The target is a trans-aconitate methyltransferase from Rhodobacterales, possibly just one domain of it. Its binding site consists mostly of beta strands, with nonpolar and aromatic side chains bordered by charged ones.

Target sequence: MGPDTALLFANASFNWVPDHTALLPRLMRALIPGGWLAVQMPYQHGAPSHALVHEIAHRLDPDAFPDTLARPRVLTPCAYADLLEPLGEVRIWKTEYLQRLGSEDEGHPVRRFTQSADLRPYLDHFTARGQGAEFLAAYDAALQEAYPFDEKGRVWFPFKRLFPDALQSLTLFRPAQAC

Starting design, a 70-residue minibinder: MDDDDNIIVINPKTFTYDSASAAFSEMAFDDDDYDWLEEIFEHAIARMKNEKARKILEKALDLLKKQRER

The binder's strand, I7 to I10, pairs with the target strand carrying L7 and F9, while its second helix lies across the target's sheet. All structures and binding outcomes here are computed rather than measured, so they may be mistaken.

## Mutant 1

Following N to H at position 6 and M to P at position 48, how does the binder compare with the starting design?

Result: It is predicted to bind far worse. Originally, binder N6 makes a backbone hydrogen bond with target N11, and binder M48 rests against target I32 and G34. The mutant cannot be placed reliably. Proline may distort its loop, but either mutation could be responsible.

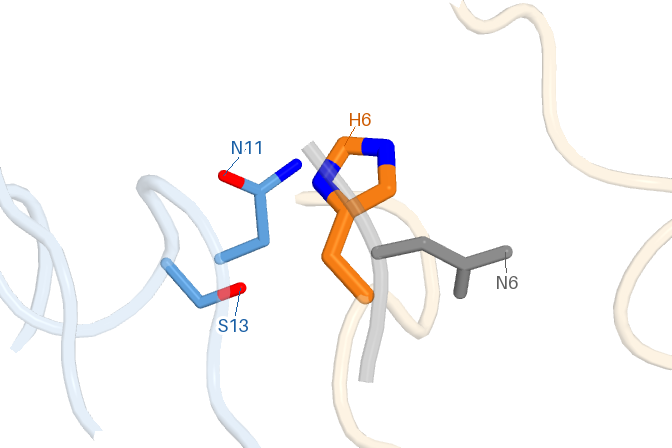
N to H at position 6 near target N11 and S13, with the old side chain gray, the new one orange and target residues blue. Only one of the repeated predictions is pictured each time, with dashes for its possible hydrogen bonds; only those that persist from model to model count as bonds in the text.

## Mutant 2

What is the expected outcome of I to T at position 10 with D to M at position 33?

Result: Binding is likely much impaired relative to the starting design. Binder I10 lies against target L7, and D33, in the second helix, forms a salt bridge with target R161. No dependable model emerges, but a less hydrophobic strand and a missing charge are both plausible costs.

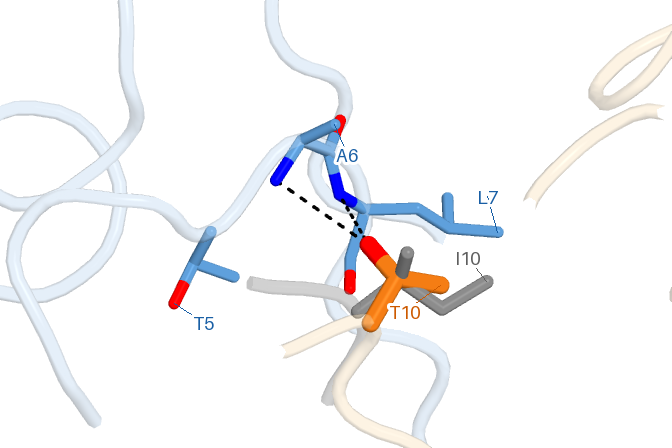
I to T at position 10, beside target T5, A6 and L7.

## Mutant 3

Do N to Y at position 11 and A to T at position 44 bring a gain in affinity?

Result: No, predicted affinity falls sharply. Binder N11, in a loop, hydrogen bonds to target D4, while helical A44 grazes target G34 and W36. Larger side chains may fit poorly here, though the mutant's position is too uncertain to tell.

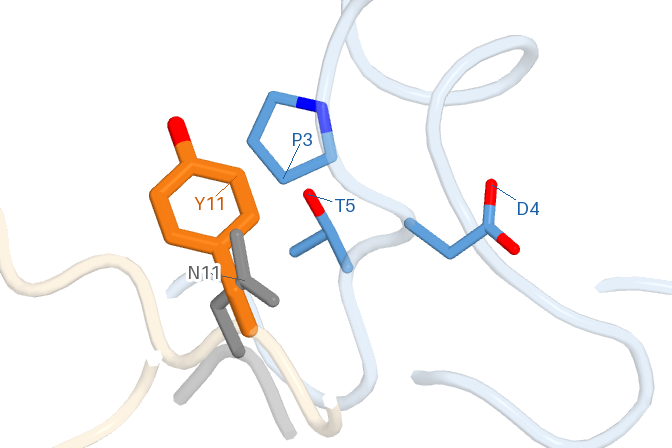
N to Y at position 11, beside target P3, D4 and T5.

## Mutant 4

Briefly, what do N to I at position 6 and N to G at position 11 do to binding?

Result: They are predicted to impair it greatly, so the starting design stays. These asparagines flank the binder's strand and bond to target N11 and D4, respectively. Replacing both might loosen the strand's ends, but there is no reliable structure to check.

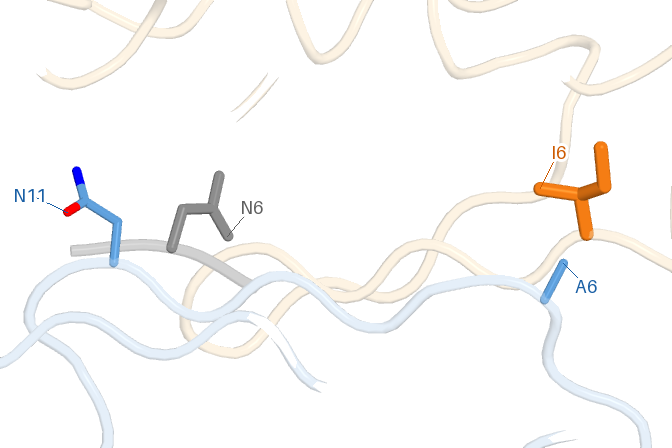
N to I at position 6, with the mutant laid onto the earlier design's pose near target A6 and N11.

## Mutant 5

Following M to Q at position 1 and W to Y at position 36, how does binding compare?

Result: Predicted binding is better, and this becomes the best design so far. Binder W36, in the second helix, contacts target W93 and F163, among others, and hydrogen bonds to target D165. Tyrosine keeps these three partners, reaches target F9 and adds a hydrogen bond to the backbone of target V39. Its hydroxyl can both donate and accept, which may suit this partly polar pocket.

Binder Q1 only brushes target W16, where M1 had no steady contact, so tyrosine is the likelier contributor, although it is not tested alone. Target W36 also gains contact with binder A44 and loses its hydrogen bond with binder H43.

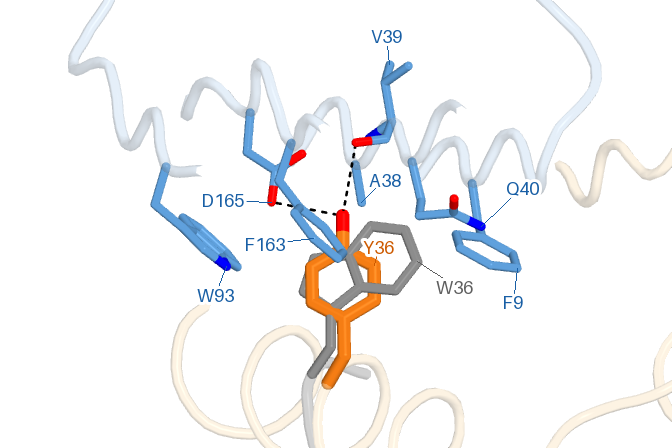
W to Y at position 36, among target F9, V39, W93, F163 and D165.

## Mutant 6

What outcome is expected from P to T at position 12 with I to Q at position 40?

Result: Binding is likely far weaker than in the best design so far. Binder loop residue 12 trades contact with target A6 for hydrogen bonds to the backbone of target D4. In the helix, I40 touches target L7, W36 and A38, whereas glutamine bonds to W36 and keeps A38 but loses L7. Binder Y36 also fits less closely against target D165. The new bonds apparently do not repay the lost packing.

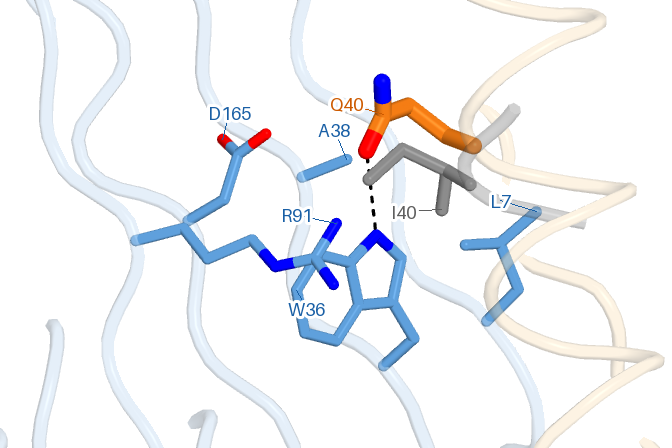
I to Q at position 40, near target L7, W36 and A38.

## Mutant 7

Do I to S at position 40 and I to A at position 56 raise affinity?

Result: Yes, predicted affinity improves, and both mutations are carried forward. Serine only skims the target residues that isoleucine pressed against, and binder I7 and A44 lose some packing. However, binder Y36 gains contact with target A38 and V39, and binder D33 gains a hydrogen bond to target N11. A small residue may let the helix settle more closely. Position 56, in the third helix, has no steady target contact before or after, but could contribute indirectly.

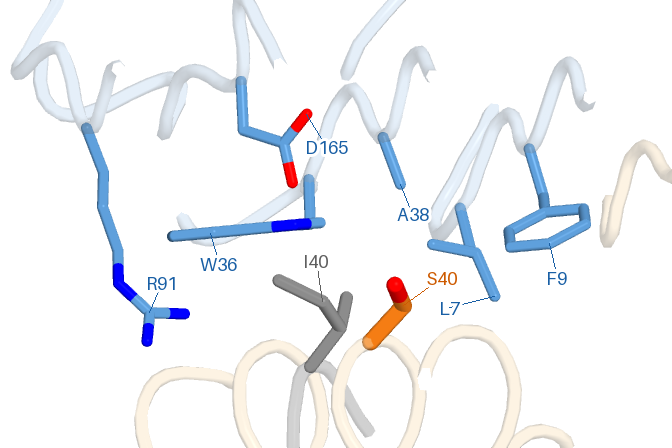
I to S at position 40, near target L7, F9, W36 and A38.

## Mutant 8

In short, how do V to Y at position 9 and M to H at position 48 affect binding?

Result: They severely impair predicted binding. Binder V9, on the strand, meets target L8, and M48 nestles among target A6, I32 and G34. Rigid rings may suit these spots poorly, but the mutant has no trustworthy placement to confirm it.

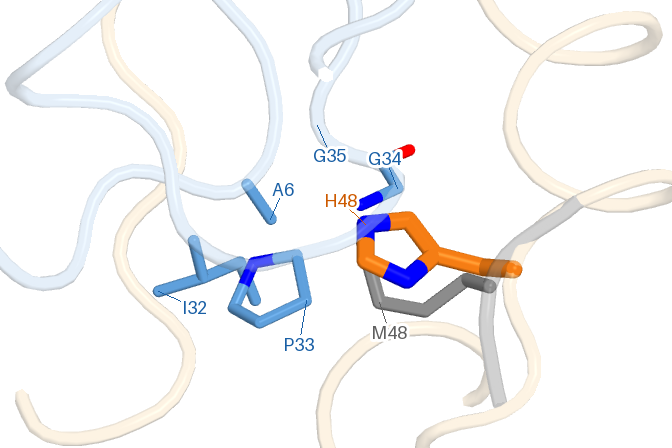
M to H at position 48, near target A6, I32 and G34.

## Mutant 9

After N to G at position 6 and M to Q at position 48, how does the binder compare with the best design so far?

Result: It is predicted to bind comparably, and neither mutation is kept. Glycine preserves the backbone bond with target N11, which needs no side chain. Glutamine exchanges methionine's contacts with target A6 and I32 for hydrogen bonds to the backbone of target P33 and G34, perhaps an even trade.

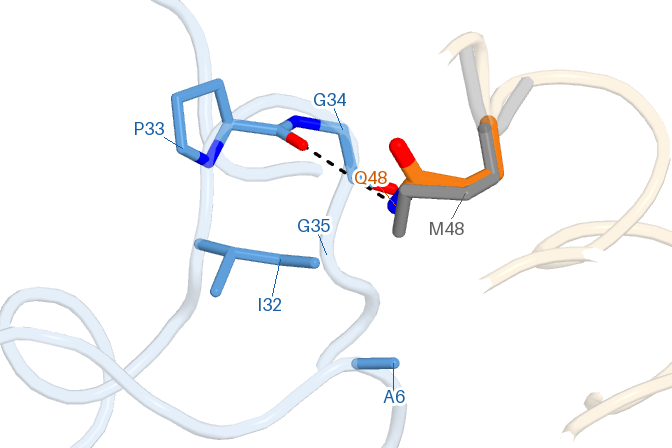
M to Q at position 48, near target I32, P33 and G34.

## Mutant 10

What should be expected of H to F at position 43 with A to Y at position 53?

Result: Binding is likely much impaired. Binder H43, in the second helix, touches target W36 and R91, but phenylalanine retains only W36. In the third helix, tyrosine presses on target I32, which alanine scarcely reached. Target D4 loses its hydrogen bond with binder N11 and gains a salt bridge with binder K13, suggesting that the added bulk shifts the binder.

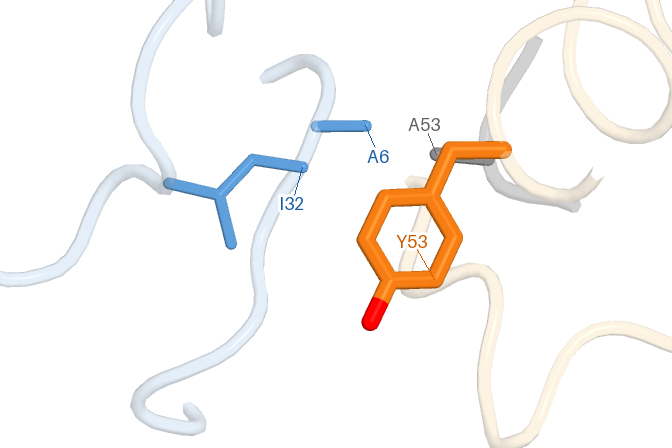
A to Y at position 53, beside target A6 and I32.

## Mutant 11

Is D to G at position 4 with A to Y at position 53 a gain-of-affinity pair?

Result: No, it reduces predicted affinity. Binder loop position 4 makes no lasting target contact either way, while Y53 again meets target I32. Two setbacks sharing this tyrosine suggest that it is too large, although neither isolates it.

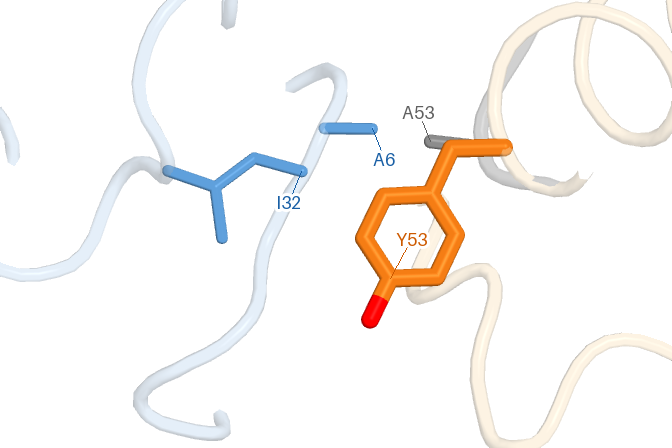
A to Y at position 53, with target A6 and I32.

## Mutant 12

Briefly, what do N to G at position 6 and I to L at position 8 mean for binding?

Result: Little effect is predicted, and the best design so far stands. Binder G6 keeps the backbone bond with target N11. Leucine, like isoleucine, lies against target F9 and bonds to its backbone, so the strand pairing appears undisturbed.

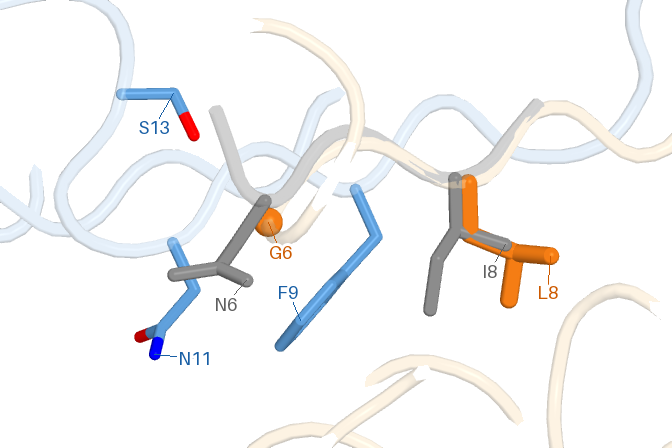
N to G at position 6 and I to L at position 8, near target F9, N11 and S13.

## Mutant 13

Following L to F at position 37 and A to L at position 53, how does the binder fare?

Result: It is predicted to bind far worse. Binder L37, in the second helix, sits against target F9, and A53 lies just within reach of target A6 and I32. The mutant finds no convincing placement. Both mutations add bulk, so crowding is a reasonable guess.

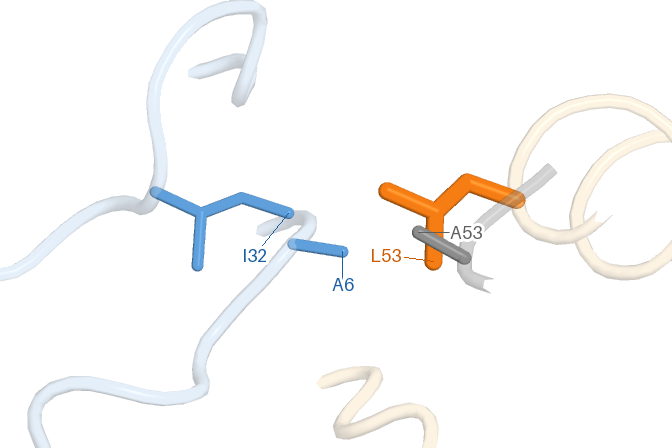
A to L at position 53, beside target A6 and I32.

## Mutant 14

What is the expected effect of D to N at position 2 with I to L at position 8?

Result: Binding is likely comparable, and the pair is not adopted. Binder position 2, in the opening loop, makes no steady contact in either form. Binder L8 keeps the backbone bond with target F9 but here loses the packing. New contacts, binder V9 with target T5 and binder D32 with target Y97, may compensate.

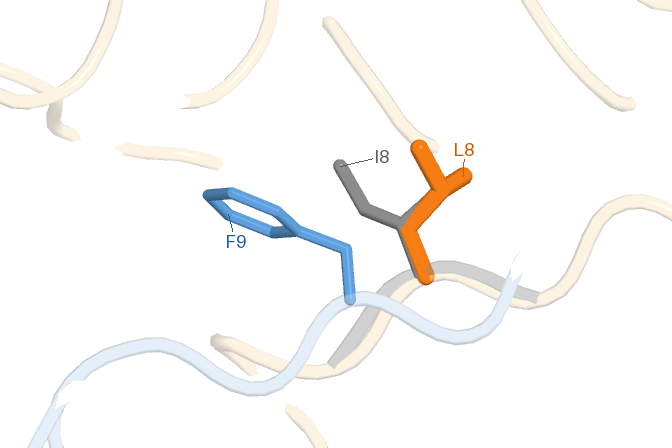
I to L at position 8, beside target F9.

## Mutant 15

Does affinity rise with F to R at position 29 and L to A at position 57?

Result: No, computed affinity drops steeply. Binder F29, in a loop, covers target F9, and L57, in the third helix, meets target A6. Adding charge at one and shortening the other could weaken the interface or the binder's fold, though the mutant's contacts remain unknown.

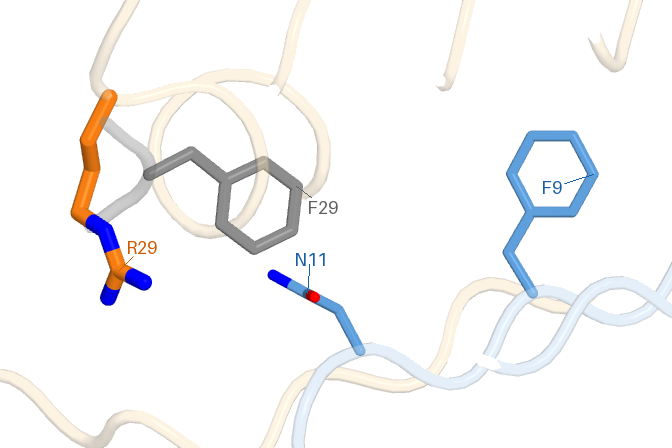
F to R at position 29, near target F9 and N11.

## Mutant 16

In brief, how does binding respond to Y to M at position 36 and S to I at position 40?

Result: It is predicted to weaken. Methionine still touches target F9 and F163 but loses tyrosine's other contacts, including the hydrogen bonds to target V39 and D165. The restored isoleucine lies against target F9, W36 and A38, while binder D33 loses its bond to target N11. Either mutation may contribute.

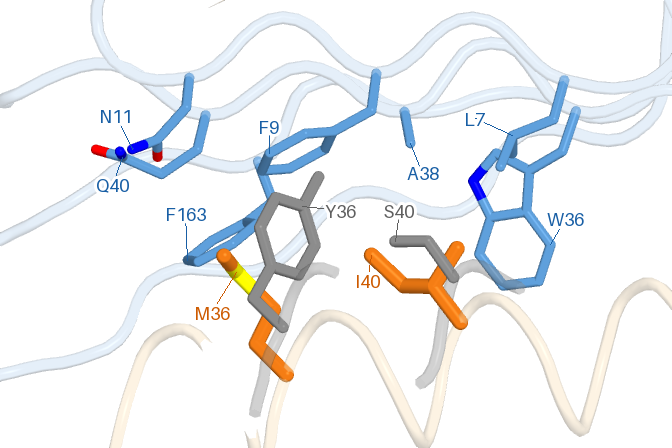
Y to M at position 36 and S to I at position 40, near target F9, W36, A38 and F163.

## Mutant 17

After Y to L at position 36 and F to L at position 41, how does the binder compare with the best design so far?

Result: Its modelled binding is far worse. Binder L36 reaches only target F9 and F163, and its side chain cannot hydrogen bond. Further along the helix, L41 keeps phenylalanine's contact with target L7, while binder P12 loses target A6. The missing tyrosine is the most visible cost, but the smaller residue at 41 may matter too.

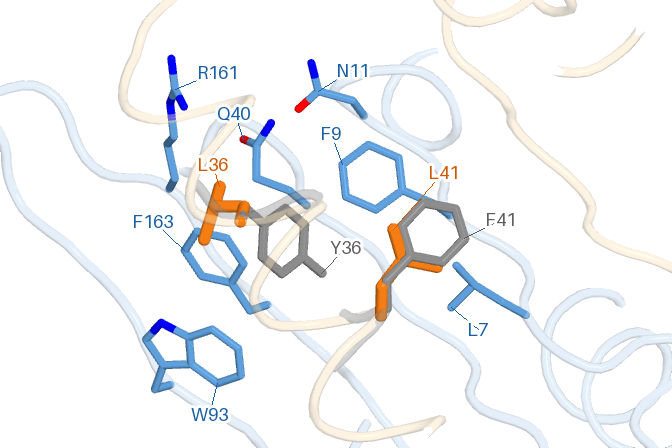
Y to L at position 36 and F to L at position 41, near target L7, F9, W93 and F163.

## The final design

Mutant 7 is the best overall, with predicted binding far better than the starting design's. It carries M to Q at position 1, W to Y at position 36, I to S at position 40 and I to A at position 56.

Final sequence: QDDDDNIIVINPKTFTYDSASAAFSEMAFDDDDYDYLEESFEHAIARMKNEKARKALEKALDLLKKQRER

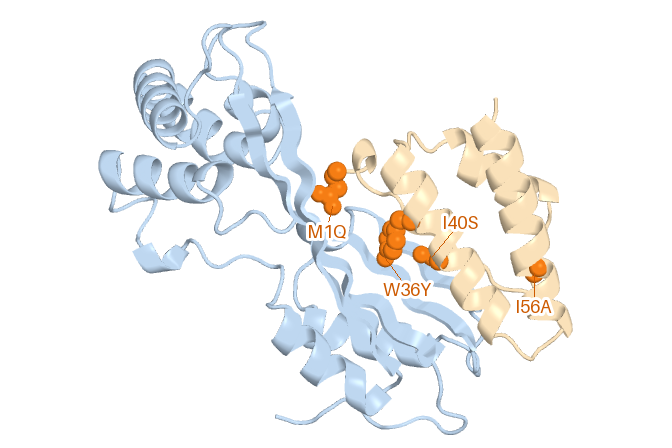
The final complex, with the target pale blue, the binder pale orange and side chains that differ from the start as orange spheres.

## What this target wants

The predictions favor a binder with a nonpolar strand at positions 7 to 10, paired backbone to backbone with the target, and a helix anchored by tyrosine at 36. That ring meets target F9, W93 and F163, and the residue hydrogen bonds to target V39 and D165. Small side chains are favored at binder positions 40 and 53.

Around these, the favored design keeps hydrophobic F29, L37, F41 and L57 over target F9, L7 and A6, with binder N11 bonding to target D4 and binder D33 pairing with target R161. Glycine at binder position 6, leucine at 8 and glutamine at 48 appear tolerated.

Because the mutations come in pairs, each single preference is an inference. With that caution, the predictions argue against bulk at 53, glutamine at 40, methionine or leucine at 36, proline or histidine at 48, and making the hydrophobic contacts at 10 and 29 polar or charged.